# Editing a nanobody against a Flavobacteriales DinB superfamily protein

The target is a DinB superfamily protein from Flavobacteriales: MNSTIILQHLNETRRRSILLWKSVPEEHLLWRPDTEAMNFLEIVRHVVGADHGWLKILQGENMRNYSSPFTNRAFSTVEDELKFAAPFRAEFLDYIQNLQGQELLKKDLAHPGVAELKIRGEYILRTAYHEAVHAGQFLNYMRQLNIDRPNIWD

The starting nanobody, numbered sequentially along its chain: QVQLQESGGGLVQAGGSLRLSCAASGRTSIISEMGWFRQAPGKEREFVATVILSKGTTVYADFVKGRFTLSRDNAKNMVYLQMNSLKPEDTAVYYCGARLKHDLKDIPFEVDYWGQGTQVTVSS

Co-folded model of the target and the binder:
Amino acid sequence: MNSTIILQHLNETRRRSILLWKSVPEEHLLWRPDTEAMNFLEIVRHVVGADHGWLKILQGENMRNYSSPFTNRAFSTVEDELKFAAPFRAEFLDYIQNLQGQELLKKDLAHPGVAELKIRGEYILRTAYHEAVHAGQFLNYMRQLNIDRPNIWD
Amino acid sequence: QVQLQESGGGLVQAGGSLRLSCAASGRTSIISEMGWFRQAPGKEREFVATVILSKGTTVYADFVKGRFTLSRDNAKNMVYLQMNSLKPEDTAVYYCGARLKHDLKDIPFEVDYWGQGTQVTVSS
Repeated sequence: MNSTIILQHLNETRRRSILLWKSVPEEHLLWRPDTEAMNFLEIVRHVVGADHGWLKILQGENMRNYSSPFTNRAFSTVEDELKFAAPFRAEFLDYIQNLQGQELLKKDLAHPGVAELKIRGEYILRTAYHEAVHAGQFLNYMRQLNIDRPNIWD
Repeated sequence: QVQLQESGGGLVQAGGSLRLSCAASGRTSIISEMGWFRQAPGKEREFVATVILSKGTTVYADFVKGRFTLSRDNAKNMVYLQMNSLKPEDTAVYYCGARLKHDLKDIPFEVDYWGQGTQVTVSS
């Protein structure tokens, strides 16, 4: 296992997510299916903001003290979220690029609140799983509003 | 869309007591957990105590064991921190924090909303 294929997967997952995010008309970005659901723009922030939190977890930081740089930030556009998130994404990918293959296989990662240690490389791959769950959420929201869905199956 | 307002801070002598209150407003139905954090001058913010609103289950930091008690009033969207046997090292800004319900939340312990903080000063 090496970091090159993991990085390719993360980048392809993000490319497809961005296609979905940019396809939502601005007037629909604050729509949510019910009072307890995230709206489109909250989902975007949730996905891009998680890169910062996952990097802190991968670096072994105490997440009980964690505060996202997105906390209390006003919402605007998808582009604004991407612009603000860009350095956090870059740092996350740079960390992965610099991992040695043996580190990817070690079962040494503490997931906050869980006693079982995780395999570092598998934990990194779950970030793409998490993003794909929200891509499915986006597809379903877009379908409910009759918003055309771009081709993410290429 | 959730607002948190702290109150009850102030100046107290060592060995004294204070009761902090946090009121949640706005979309309070999406909150699963509320609690207290503190930040002393020149230090990082640290966990003090939280409660799971539906169950009443509480978690305390080791340093507050036996001195602080966290309680809730779900009807009023309030949590309270009773602080007894206060020490000068308890001097800090105390922040209320709230965590959202977990439909798809993958990062546990992330605090989604913060209050503005209330100052607690314990003189020796």

All structures and outcomes here are computed predictions, and real binding may differ.

## His102Tyr and Leu104Ile

Both edits fall in the nanobody's CDR3 loop. His102 has no steady partner, while Leu104 rests against the target's Val133 and His134 and hydrogen-bonds through its backbone to His46.

The variant ranks higher and becomes the parent sequence. Tyr102 lies against the target's Met38, whereas Ile104 only grazes Met38 and His46. An aromatic ring suits methionine's flexible side chain, but neither edit can be credited alone.

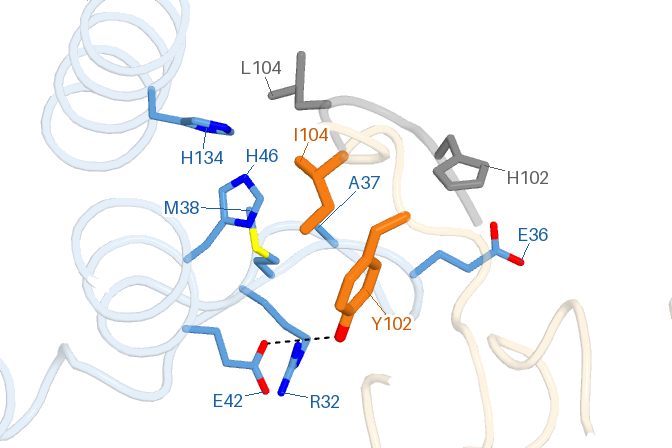
His102Tyr and Leu104Ile near the target's Met38, His46 and His134, with old side chains gray, new ones orange and target residues blue. These views use one predicted model apiece and draw its polar contacts as dashes; the text goes by what most predictions agree on, which may be fewer bonds.

## Arg27Ile, Tyr102Gly and Ile104Val

Arg27, in CDR1, lies against the target's Arg32 and hydrogen-bonds to the backbone of Thr35. Tyr102 touches Met38, and Ile104 brushes Met38 and His46.

The result is a large predicted loss, and the model cannot place the nanobody reliably. Removing both arginine's hydrogen-bond donors and tyrosine's ring may leave too little to anchor it.

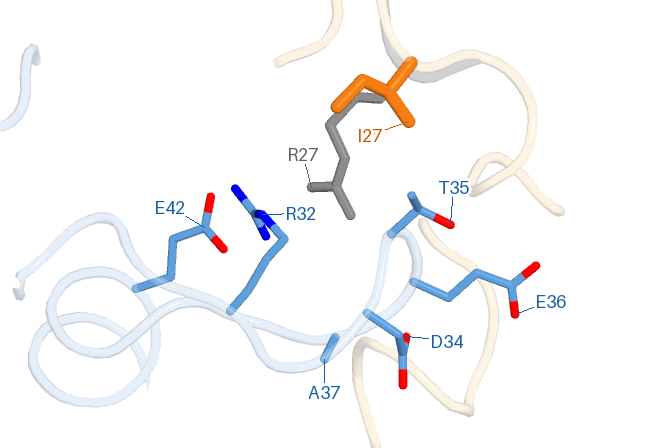
Arg27Ile, laid onto the parent's pose, near the target's Arg32, Thr35 and Glu42.

## Ile104Tyr

Ile104 makes only light contact with the target's Met38 and His46. With tyrosine here, the variant ranks lower. Its pose is uncertain, though one possibility is that the ring is too bulky for this spot.

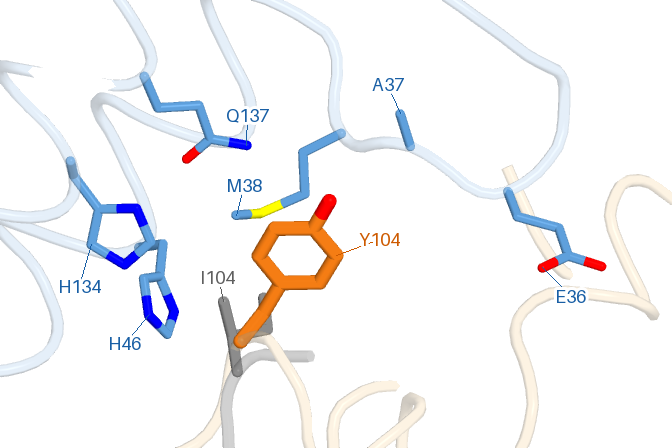
Ile104Tyr beside the target's Met38, His46 and His134.

## Asp112Asn

Asp112, late in CDR3, just reaches the target's Thr71. Swapping it for its neutral amide leaves the ranking about level, and the parent sequence stays. Asn112 skims Thr71 and Asn72, so the charge seems to matter little.

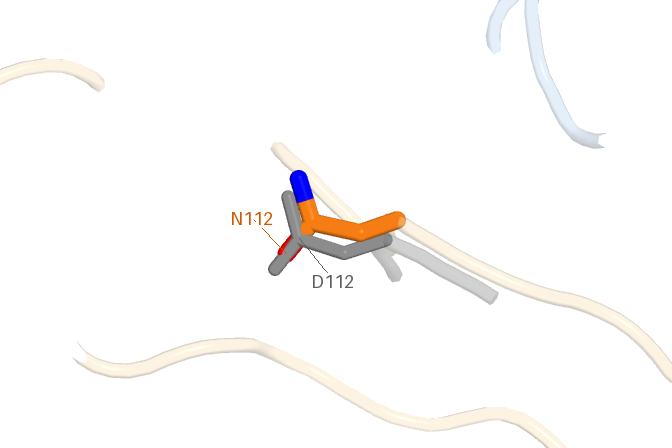
Asp112Asn, with no target residue close enough to be drawn.

## Tyr102Leu

Tyr102 sits against the target's Met38. Leucine ranks about the same and is not kept. It has no steady partner, and the binder's Ile107 and Pro108 lose touch with the target's Ala50 and His111, respectively. The ring's contact with Met38 therefore looks dispensable.

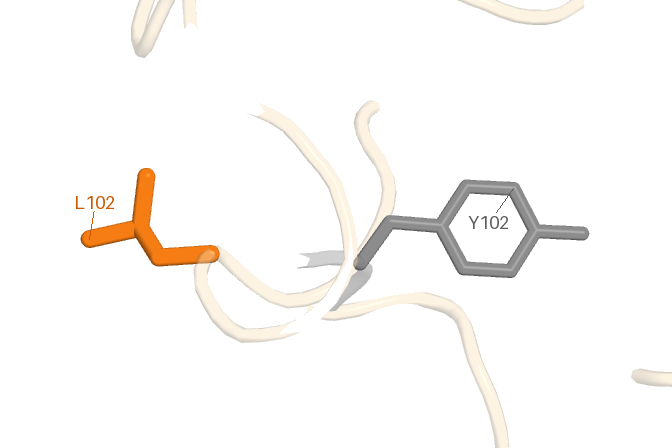
Tyr102Leu, with the old binder laid onto the new pose and no target residue near enough to draw.

## Ile104Phe

This edit again replaces the isoleucine that brushes the target's Met38 and His46. It brings a predicted loss, with no dependable pose. Phenylalanine lacks tyrosine's hydroxyl yet also ranks lower, which points to the ring as the likely problem.

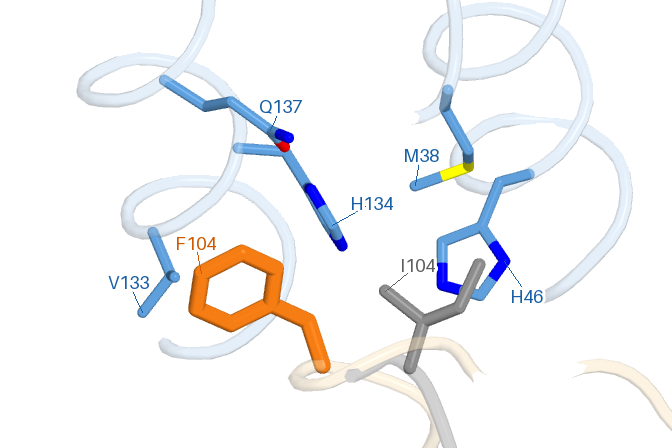
Ile104Phe near the target's Met38, His46 and Val133.

## Asp103Glu, Asp106Thr and Asp112Asn

Three CDR3 aspartates change together. Asp103 has no steady contact, Asp106 hydrogen-bonds to the target's His46 and His130, and Asp112 grazes Thr71.

This is a predicted gain, and all three edits enter the parent sequence. Thr106 gives up the hydrogen bonds but nestles against Trp54 and His130. The binder's Ile107 also reaches Trp54, and its Val111 forms a backbone hydrogen bond with the target's Tyr66. Glu103 has no partner, and Asn112 stays peripheral.

A small, uncharged side chain may suit these aromatic rings better than a carboxylate, although the threonine is never tested alone.

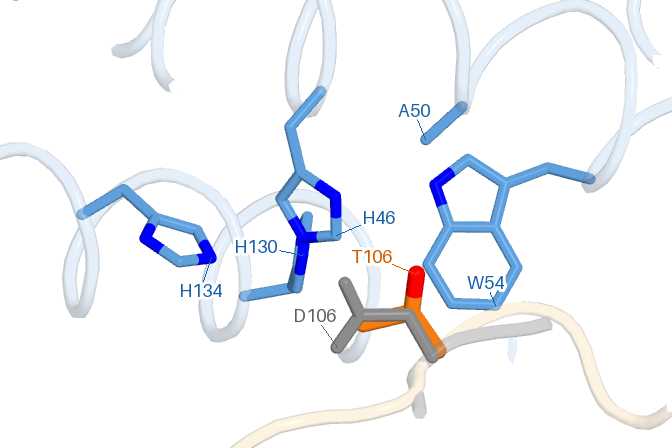
Asp106Thr among the target's His46, Trp54 and His130.

## Phe109Tyr

Phe109, in CDR3, lies against Arg64, Pro112 and Gly113 in the target's loops. Adding a hydroxyl makes the variant rank higher, so it is carried forward.

Tyr109 keeps Arg64 and Pro112 and trades Gly113 for Met63. The binder's framework Phe47 regains Arg64 and Ile107 regains Ala50, though Val111 loses its bond to Tyr66. The hydroxyl has no evident hydrogen-bond partner, so the benefit may come from how the ring settles between the loops.

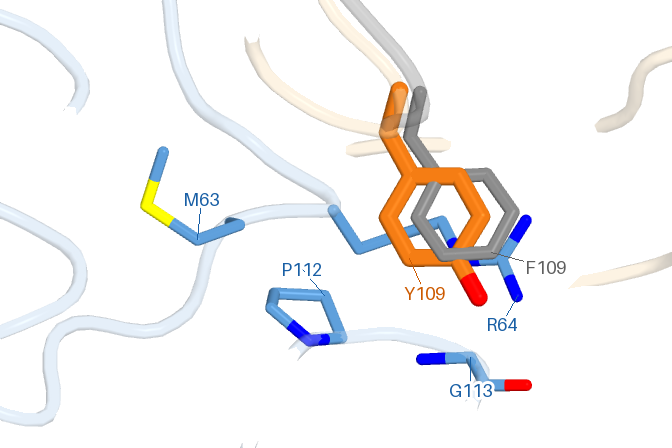
Phe109Tyr beside the target's Met63, Arg64, Pro112 and Gly113.

## Tyr109Gly and Val111Leu

Tyr109 spans the target's Met63, Arg64 and Pro112, while Val111 makes a backbone hydrogen bond to Thr71.

The pair ranks far lower. Gly109 scarcely reaches Met63, and Leu111 only brushes Thr71. Losing the ring and the bond together probably loosens this stretch of CDR3.

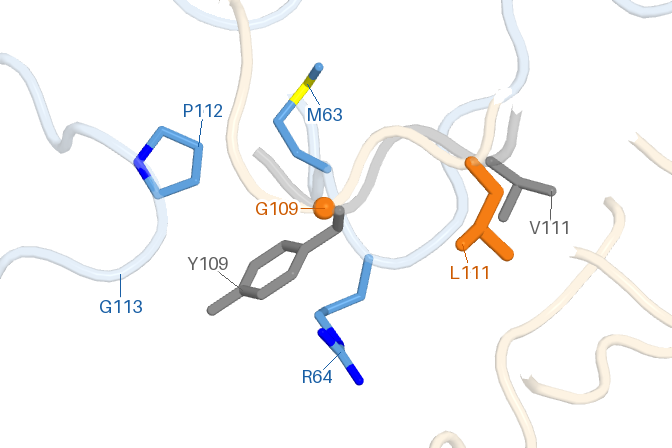
Tyr109Gly and Val111Leu, shown with the target's Met63, Arg64 and Pro112.

## Tyr113Phe

Tyr113, at the end of CDR3, lightly touches the target's Thr71 and Asn72. The ranking hardly moves without its hydroxyl, and the edit is not kept. Phe113 makes the same faint contacts, suggesting the hydroxyl does little. Elsewhere, the binder's Lys101 loses its salt bridge to the target's Glu36.

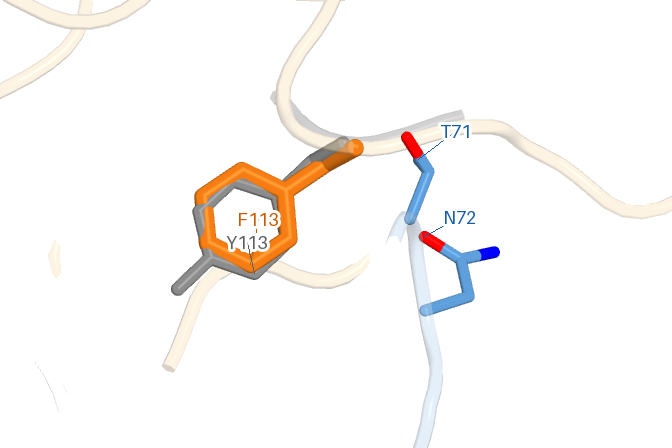
Tyr113Phe next to the target's Thr71 and Asn72.

## Lys105Asn

Lys105, in CDR3, has no lasting contact with the target. Asparagine makes no clear difference, so lysine stays. Asn105 finds no partner either, as expected for a position that contributes little directly.

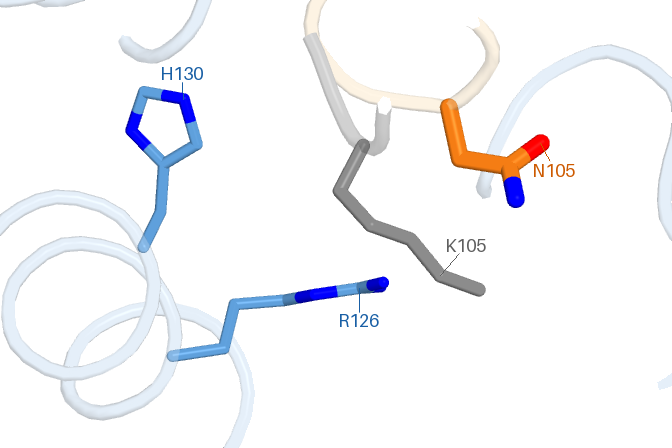
Lys105Asn, with the target's Arg126 and His130 nearby.

## Tyr109Gly

This time the ring that meets the target's Met63, Arg64 and Pro112 is removed alone. The variant ranks lower, though less sharply than with Val111Leu added.

Gly109 only skims Met63, Arg64 and Tyr66, and new backbone hydrogen bonds elsewhere in CDR3 apparently cannot make up for the ring. The comparison also suggests that leucine at 111 carries its own cost.

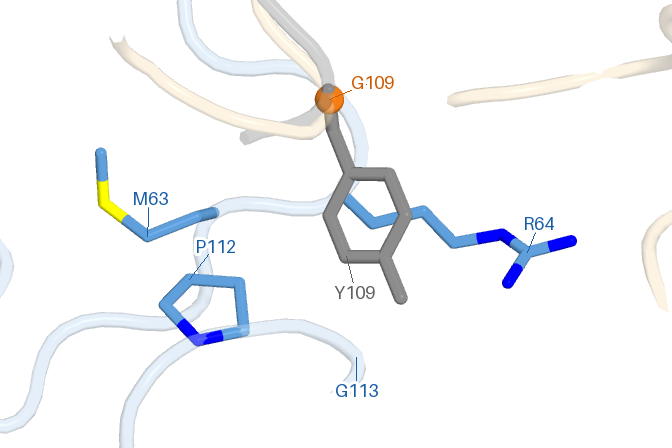
Tyr109Gly facing the target's Met63, Arg64 and Pro112.

## Glu110Ala

Glu110, in CDR3, leans on the target's Tyr66. Trimming it to alanine gives a predicted gain and a new parent sequence.

Ala110 still touches Tyr66, and Val111 recovers its backbone hydrogen bond to that residue. The binder's Glu103 now hydrogen-bonds to the target's His46. A methyl group seems sufficient beside the tyrosine, and shedding a long, charged side chain may let the two backbones meet.

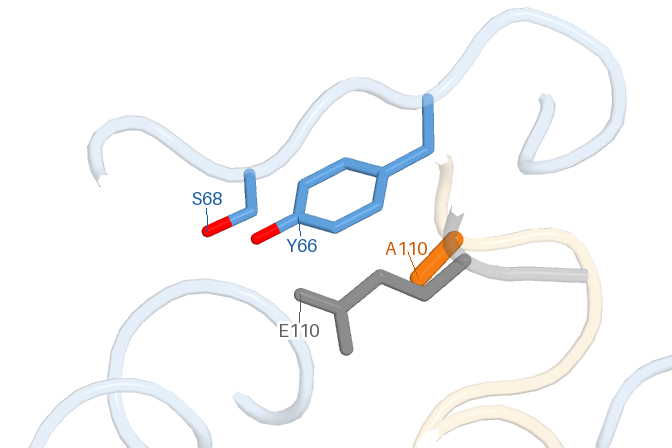
Glu110Ala near the target's Tyr66 and Ser68.

## Glu103Leu and Tyr109Lys

Glu103 hydrogen-bonds to the target's His46, and Tyr109 rests on Met63, Arg64 and Pro112.

A large predicted loss follows. Leu103 just grazes His46, Lys109 just grazes Met63, and Val111 loses its backbone bonds to Tyr66 and Ser68. Leucine's side chain cannot hydrogen-bond, and lysine replaces a flat ring with a positive charge near Arg64. Either could contribute.

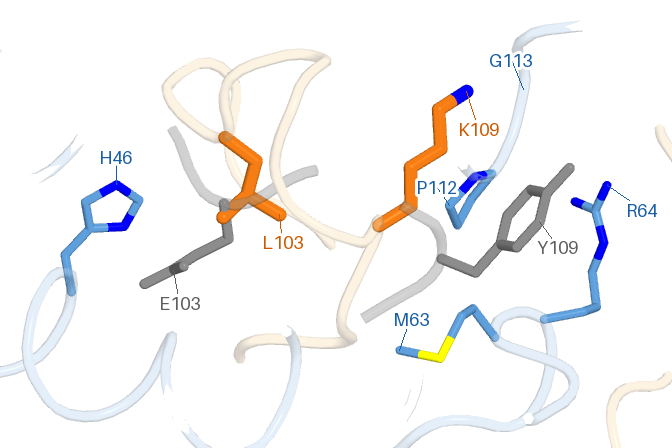
Glu103Leu and Tyr109Lys with the target's His46, Met63, Arg64 and Pro112.

## Arg27Asn

Arg27 forms a salt bridge with the target's Glu42, hydrogen-bonds to the backbones of Thr35 and Ala37, and lies against Arg32 despite their like charges.

Asparagine ranks lower. It makes only slight contact with Arg32 and Thr35, and the binder's Ser29 shifts its hydrogen bond from the target's Glu36 to the Thr35 backbone. Arginine's reach and bonding probably outweigh any repulsion from Arg32.

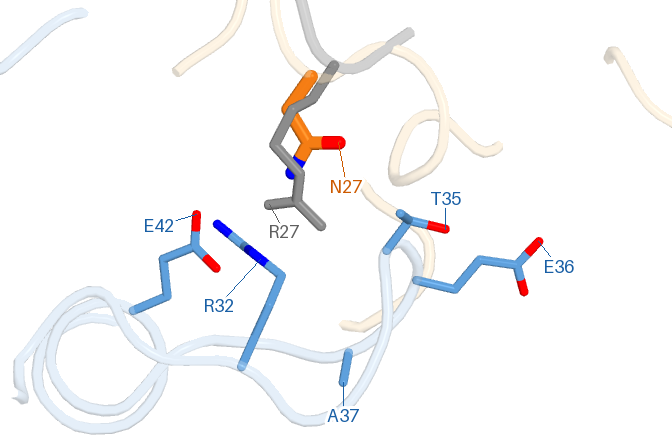
Arg27Asn among the target's Arg32, Thr35, Ala37 and Glu42.

## Ile30Val

Ile30, in CDR1, now only brushes the target's Glu36. The shorter valine leaves the ranking essentially unchanged and is not adopted. It grazes Thr35 and Glu36, so little seems to depend on the missing carbon.

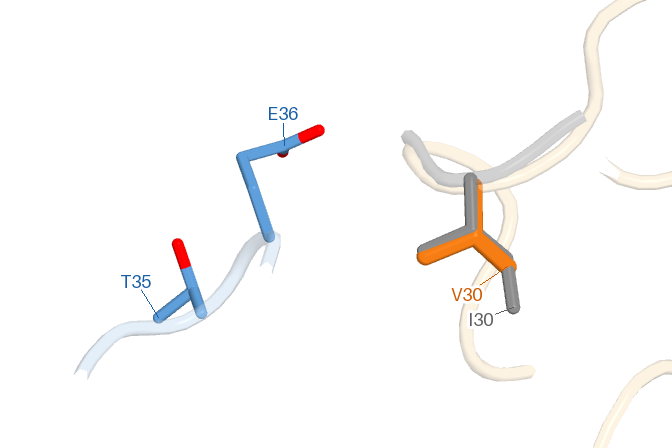
Ile30Val beside the target's Thr35 and Glu36.

## Val111Gln

Val111 pairs its backbone with those of the target's Tyr66 and Ser68. Glutamine produces a predicted loss.

Gln111 merely skims Tyr66 and Thr71, and the binder's Asn112 loses its backbone bond to the target's Asn72. Valine branches close to the backbone and favors an extended chain, which may explain why neither glutamine nor leucine preserves the backbone bonds here.

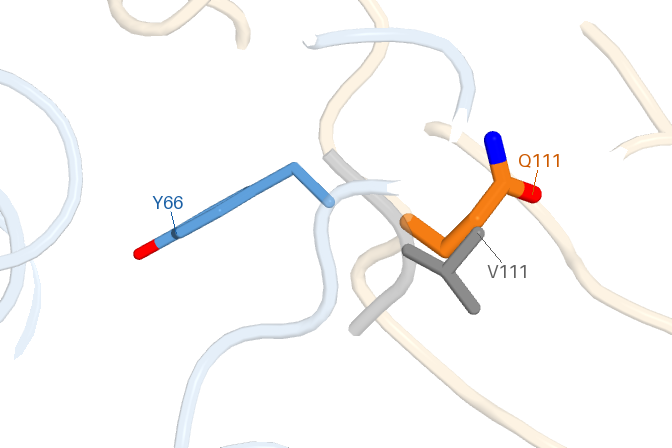
Val111Gln next to the target's Tyr66.

## The final design

The best design overall is the Glu110Ala variant: QVQLQESGGGLVQAGGSLRLSCAASGRTSIISEMGWFRQAPGKEREFVATVILSKGTTVYADFVKGRFTLSRDNAKNMVYLQMNSLKPEDTAVYYCGARLKYEIKTIPYAVNYWGQGTQVTVSS

It carries His102Tyr, Asp103Glu, Leu104Ile, Asp106Thr, Phe109Tyr, Glu110Ala and Asp112Asn, all in CDR3. It ranks far higher than the start, and its predicted interface is moderately confident.

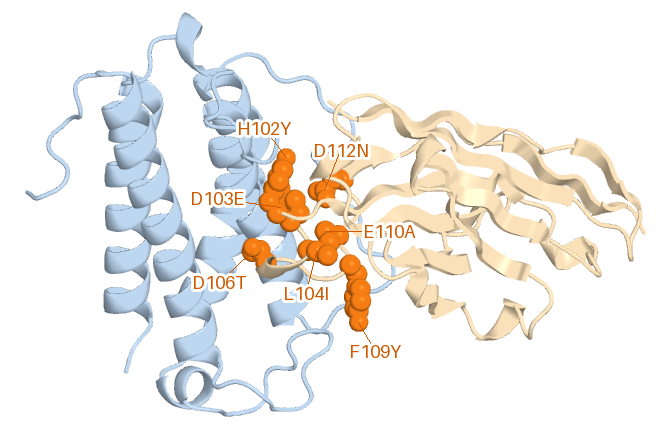
The final complex, with the target pale blue, the binder pale orange and the side chains that differ from the start as orange spheres.

## What this target wants from a binder

The predictions favor an aromatic ring at binder position 109, with tyrosine the best tried, against the target's Met63, Arg64 and Pro112. Next to it, they favor a small alanine at 110 and valine at 111, whose backbone pairs with the target's Tyr66 and Ser68. In CDR1, they favor arginine at 27, reaching the target's Glu42 and nearby backbone.

Other modelled contacts are not tested by single edits. The binder's Thr106 and Ile107 cover the target's Trp54, Glu103 bonds to His46, and the framework's Phe47 and Trp114 flank the loop running from Arg64 to Asn72.

Binder positions 30, 102, 105, 112 and 113 tolerate the single substitutions tried. The predictions argue against aromatic rings at 104, removing the ring at 109, longer side chains at 111, and giving up the arginine at 27.